Shaping a minibinder for a translation initiation factor

Our target was a translation initiation factor from Myxococcia, or possibly one domain of it: MPESARPAPGLGKLVLQREKKGRGGKTVTRVRGLPPDELPRWAGDLKRALGCGATVEGDDVVLLGDLVGRAADWLTARGAKQVVRGN

Our starting point was this 90-residue minibinder: SREMERAFRKAMEVLKKVDVEKMIELVREDFKPFLDDEEIELAVSFVREAAKGNEERAREIKEKMRERMGDNGTLYFFKFIEDVKDEVNQ

Folding the sequences together gives this model.
Amino acid sequence: MPESARPAPGLGKLVLQREKKGRGGKTVTRVRGLPPDELPRWAGDLKRALGCGATVEGDDVVLLGDLVGRAADWLTARGAKQVVRGN
Amino acid sequence: SREMERAFRKAMEVLKKVDVEKMIELVREDFKPFLDDEEIELAVSFVREAAKGNEERAREIKEKMRERMGDNGTLYFFKFIEDVKDEVNQ
């Protein structure tokens, strides 16, 4: 039987990127590197913590707004080993 | 906060001058993946009350929006209204 990881340690490396999206090219914040099987939970947690809209898109969480700094701080406090800002 | 109050005031002024139903359509389209149904309906209610000039009611709705979707989400919504106003009035 293949061995499964249990339990996972805290978050590893995350990448945060600003993107332009939607009408008027409004800024969103993309969070890459979160555990794929927990994305809806992370999206909900970030939404509540940062006071923003949030969704899951592919393997990422996308936050409404320019929230790289605040998301980086919050994720670091939650155990992320490394948070890289893509811009 | 002063930023929140300025954004609220600008949104009120914009919404008195736009096609209300077109603005609501854009709000639903752009926010649907990011907000739940209750948050969307609060945003729609804000647009309707602001367009009627009902400042007291609009301010009550703003406070409910802040409670449910946070300050950043509420500010994003107000700035969205300002940013799309010209598209709505075509």

Let me walk you around the site. On the target, a loop carrying R23 led into a strand carrying K26, so this side was positively charged. Nearby lay a largely uncharged surface, made of the loop G51, C52 and G53 and the strand residues A54, T55, V62 and L64. A helix supplied another positive charge, K47.

The binder met the target's R23 with L26, E29 and D30 from its second helix and V84 and E87 from its fifth, and it paired D83 with the target's K26. Its F31, F34 and Y76 covered the uncharged surface, its E39 reached K47, and several backbone hydrogen bonds ran along the target from L50 to T55.

Nothing here was measured at the bench: the structures and every effect on binding were predicted by a model. Each round changed the binder and compared it with the best design so far, which I'll call the reference.

We began with F31->Y, and once it was in place, the binder was predicted to hold the target more loosely. F31 had rested against the target's L64. The variant could not be placed on the target with confidence, so I have no new contacts to show you. One possibility is that the added hydroxyl sat poorly beside a leucine, which offers it no hydrogen bond. We kept the starting design.

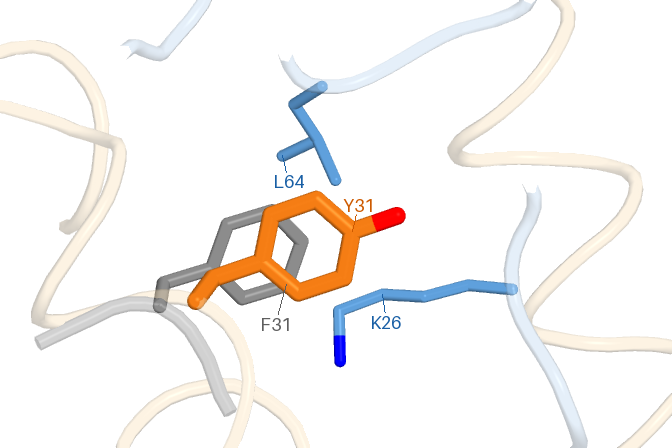
F31->Y near the target's K26 and L64, with the old side chain in gray, the new one in orange and target residues in blue. Here and below, any dashes link polar atoms that lie close in one sampled model; the text follows the consensus of the predictions, so the two can differ.

In the next round, D30->R made predicted binding weaker. The aspartate had lain against the target's R23, forming a salt bridge with its side chain and a hydrogen bond with its backbone. The variant's position was uncertain, but an arginine facing another arginine would plausibly turn attraction into repulsion. D30 stayed.

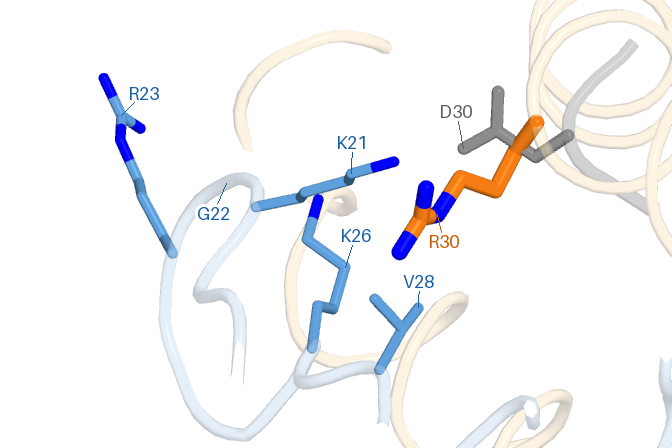
D30->R with the target's K21, R23 and K26.

For L35->W, the computed outlook was neutral. Binder L35, in the loop after the second helix, only grazed the target's K47 and G53, and tryptophan grazed just G53. Elsewhere, the backbone hydrogen bond from binder M69 to target C52 disappeared. The extra bulk apparently found no useful surface, and the reference was unchanged.

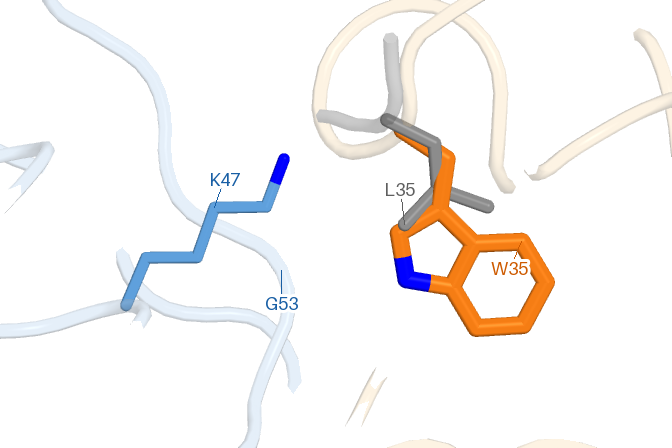
L35->W with the target's K47 and G53.

L26->K was flagged as lowering predicted affinity. The leucine had leaned against the target's R23, whose long side chain offers hydrocarbon surface as well as charge. No dependable structure of the complex emerged, though I would suspect the positive charge brought close to that arginine. We left the substitution behind.

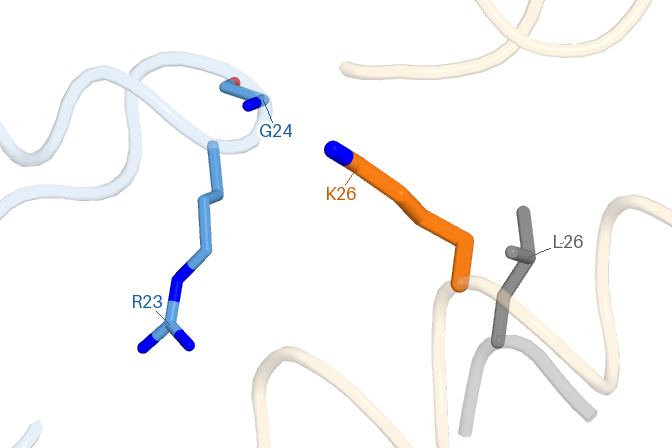
L26->K with the target's R23 and G24.

Against the target, the P33->D + Y76->H variant was predicted to perform worse than the reference. The backbone of P33 had hydrogen-bonded to the target's T55, while Y76 had spread across K26, L64 and G65. The model could not settle how this variant sat. Removing proline loosens a backbone, and histidine offers a smaller, more polar ring, but we could not tell which mattered. Neither was kept.

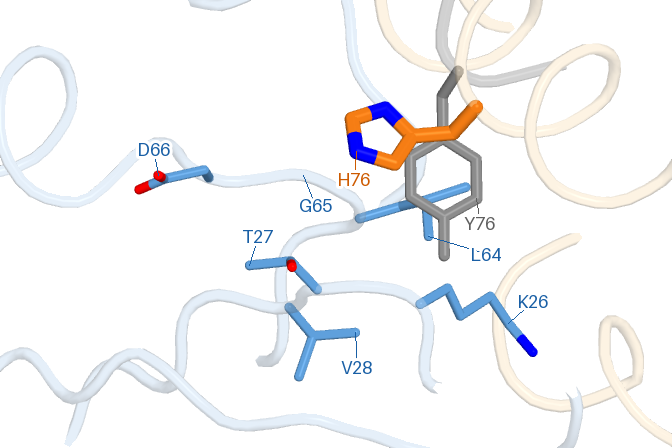
Y76->H with the target's K26, L64 and G65.

D30->N + E39->R appeared, in the model, to impair binding. Binder D30 had formed a salt bridge with the target's R23, and E39, on the third helix, one with K47. The pair neutralized one charge and reversed the other, a likely handicap against basic partners. With no reliable placement and both changes made together, this round could not divide the blame, and both acids stayed.

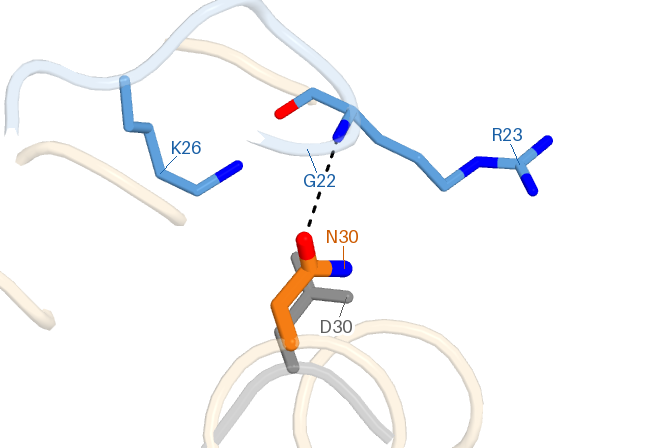
D30->N with the target's G22, R23 and K26.

With D36->F in place, the binder was expected to bind more loosely. This loop aspartate had only brushed the target's K47, and the variant's binding geometry was unresolved, so the contacts explain little. Perhaps the charge helped from a distance, or the aspartate supported the loop's shape. We were still on the starting design.

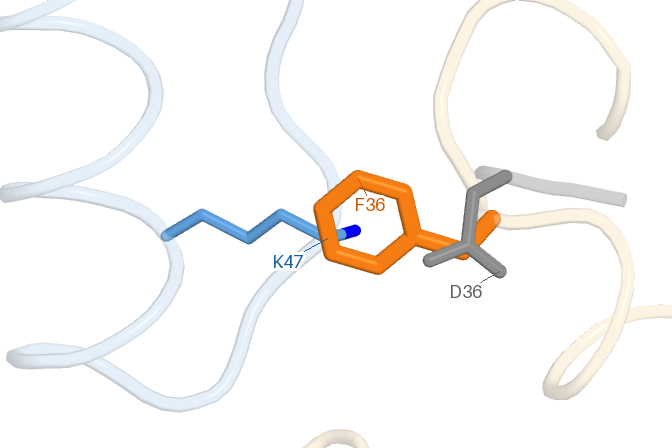
D36->F beside the target's K47.

L35->F made predicted binding much stronger. Where leucine had skimmed the target's K47 and G53, phenylalanine settled against C52, G53 and L64. Glycine has no side chain, so it leaves backbone exposed that a flat ring can cover, and that probably suited F35. Binder P33 also gained contact with the target's T55, and F80 with R23.

Notice that there were losses too. Binder D30 gave up its hydrogen bond to the backbone of R23, F31 its contact with L64, and M69 its backbone bond to C52. The new fit evidently outweighed them, and this variant became the reference.

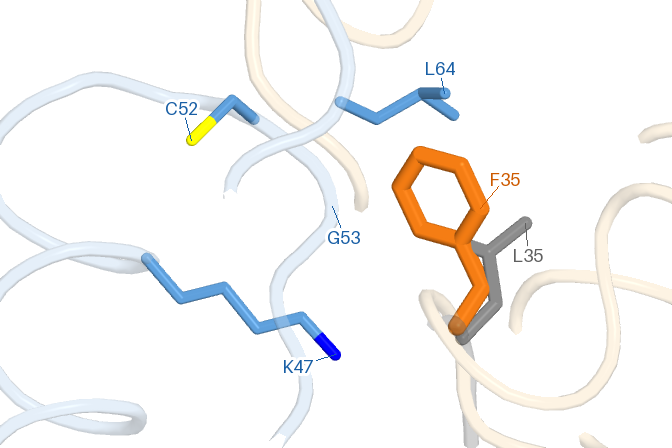
L35->F with the target's K47, C52, G53 and L64.

For L26->V, the predicted outlook was positive. Valine lay against the target's R23 just as leucine had, and the only gain was elsewhere, where binder D83 rested against the target's K26, as it had at the start. Taken with the lysine result, this suggested that a compact, nonpolar group suited the position, although the contacts did not show why smaller was better. We carried V26 forward.

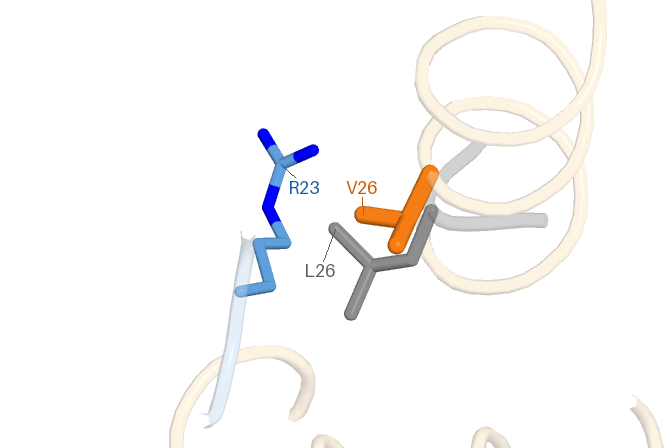
L26->V beside the target's R23.

F80->Y was flagged as raising predicted affinity. In this comparison, both rings, on the binder's fifth helix, made only glancing contact with the target's R23, so the contacts don't account for the gain. A hydroxyl may simply be more comfortable in such charged surroundings. Y80 joined the reference.

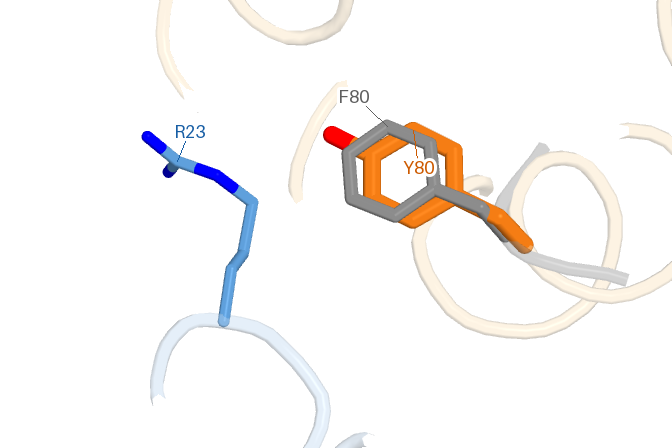
F80->Y beside the target's R23.

The G73->V variant was predicted to perform far worse against the target than the reference. Binder G73 had made a backbone-to-backbone hydrogen bond with the target's G51. Valine touched C52, but that bond was gone, and so was the one from neighboring N72 to G51. My reading is that the fifth helix came so close to the target's loop that a branched side chain pushed the backbones apart. We kept the glycine.

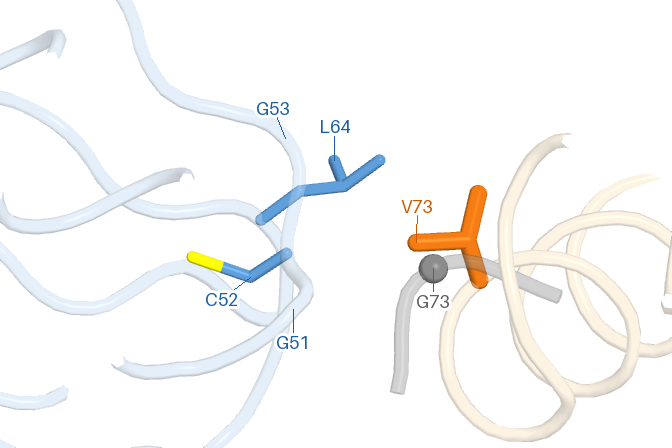
G73->V with the target's G51, C52, G53 and L64.

E56->K appeared to have no real effect on computed binding. This position, on the binder's fourth helix, had no persistent contact with the target as either residue. Reversing a charge was thus tolerated away from the interface, but it offered no advantage and was not retained.

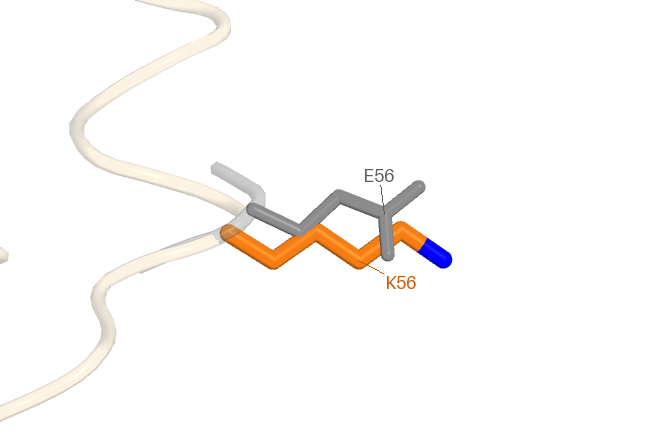
E56->K, with no target residue close enough to be drawn.

Once N72->S was introduced, the binder was predicted to bind about as before. The asparagine had hydrogen-bonded to the backbone of the target's L50 and touched L67. Serine instead touched C52 and hydrogen-bonded to R70, while the backbone bond to G51 survived. It looked like an even trade, and N72 remained in the reference.

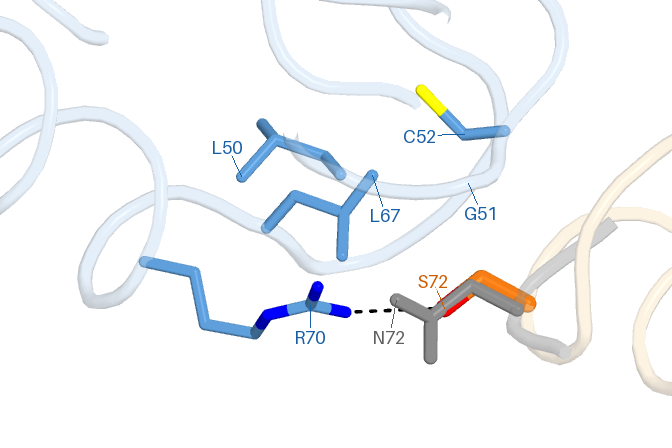
N72->S with the target's L50, G51, C52, L67 and R70.

F35->W made predicted binding much weaker. The snug contact with the target's C52, G53 and L64 gave way to a light touch on K47 and G53. You'll remember that tryptophan had matched leucine here, and the results agree: neither achieved the fit of phenylalanine. The double ring was probably too large to sit in the same way, so F35 stayed.

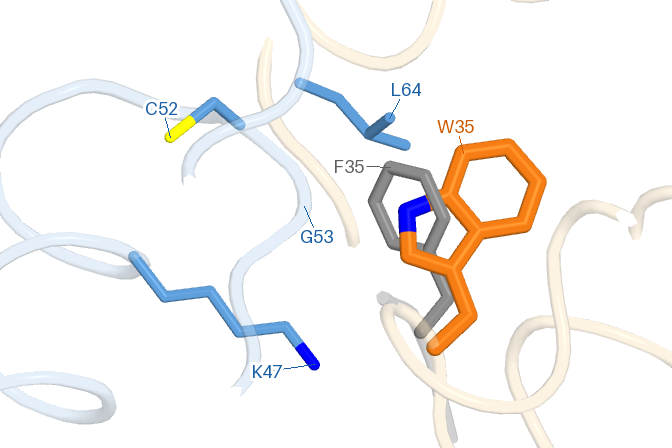
F35->W with the target's K47, C52, G53 and L64.

For E39->R, now on its own, the computed outlook was negative. The salt bridge to the target's K47 vanished, and arginine found no lasting partner in its place. This substitution could therefore have contributed to the earlier setback with D30->N, whose separate effect remained unknown. The reference kept its glutamate.

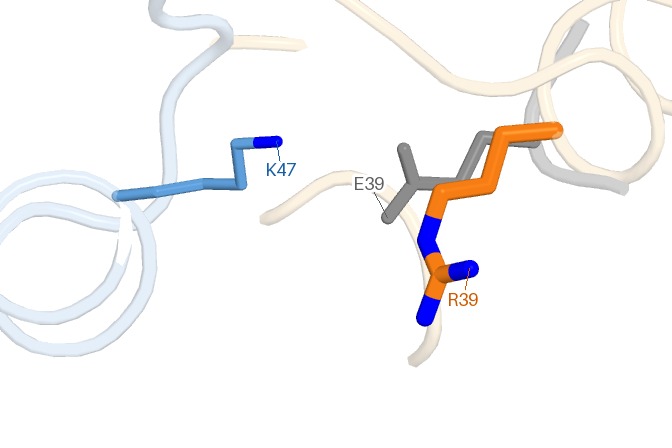
E39->R beside the target's K47.

E39->L was flagged for a large drop in predicted affinity. Leucine also lost the salt bridge to K47 and made no stable contact of its own. This time the damage spread: binder P33 lost its packing against the target's T55, and F34 lost both its contact with G53 and its backbone bond to A54. Since a neutral residue fared worse than a positive one, repulsion cannot be the whole story. The glutamate, which we again kept, may have helped hold the neighboring segment in position.

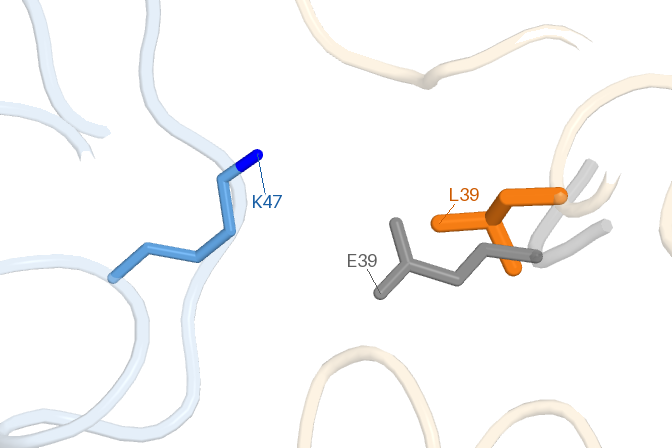
E39->L beside the target's K47.

Against the target, the F35->I variant was predicted to do far worse than the reference. Isoleucine only skimmed the target's K47 and G53, much as leucine had, and binder P33 lost its packing against T55. Hydrophobicity alone evidently was not enough, since of the residues tried only phenylalanine lay across C52, G53 and L64. The reference stood.

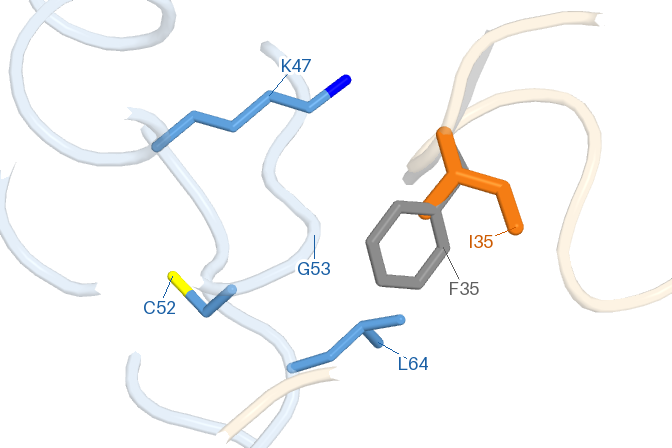
F35->I with the target's K47, C52, G53 and L64.

F34->Y + K79->E appeared to improve modelled binding. Tyrosine preserved the phenylalanine's contacts with the target's G53, A54, T55, V62 and L64, along with the backbone bond to A54. On the fifth helix, K79 had had no regular partner, whereas E79 lightly touched the target's K26. An acid near that lysine makes electrostatic sense, and the tyrosine hydroxyl may have suited the edge of the patch, but neither was tested alone. We kept both.

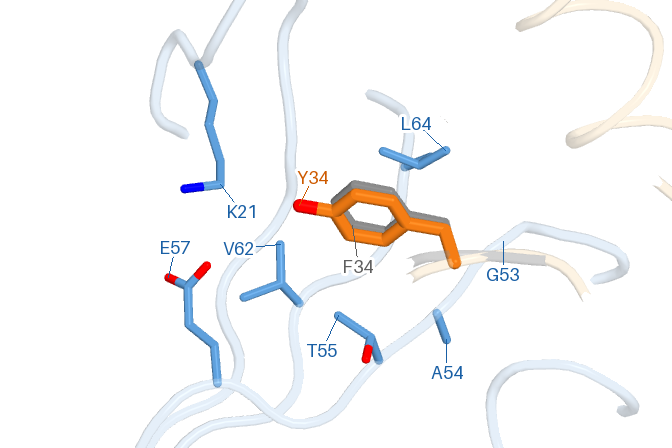
F34->Y with the target's G53, A54, T55, V62 and L64.

That gave us the best design of the run, carrying L26->V + F34->Y + L35->F + K79->E + F80->Y. It was predicted to bind far better than the start, and its interface was modelled with confidence. Here is its sequence: SREMERAFRKAMEVLKKVDVEKMIEVVREDFKPYFDDEEIELAVSFVREAAKGNEERAREIKEKMRERMGDNGTLYFFEYIEDVKDEVNQ

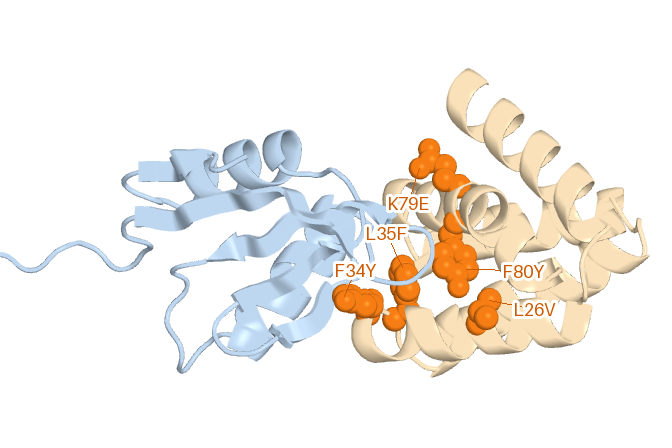
The whole final complex, with the target in pale blue, the binder in pale orange and the side chains that differ from the start as orange spheres.

So what does this target want? The predictions favor aromatic rings over its uncharged surface: phenylalanine at binder position 35 against C52, G53 and L64, a ring at 34 spanning G53 to T55, V62 and L64, and tyrosine at 76 alongside. They also favor glycine at 73, which seems to let the backbones meet at the target's G51, while position 72 accepted either asparagine or serine.

Around the target's positive charges, the predictions favor acids, with binder D30 facing R23 and E39 facing K47. Binder E29 and E87 also paired with R23, and D83 with K26, although those were never varied. Valine was preferred at binder position 26, and tyrosine at 80, where it rested against the target's K26 in the final structure.

On these predictions, you would avoid positive charges at binder positions 26, 30 and 39, leucine at 39, tyrosine at 31, phenylalanine at 36 and valine at 73. At position 35, you would pass over leucine, isoleucine and tryptophan, because the shape of the side chain seemed to matter more than its size or hydrophobicity alone.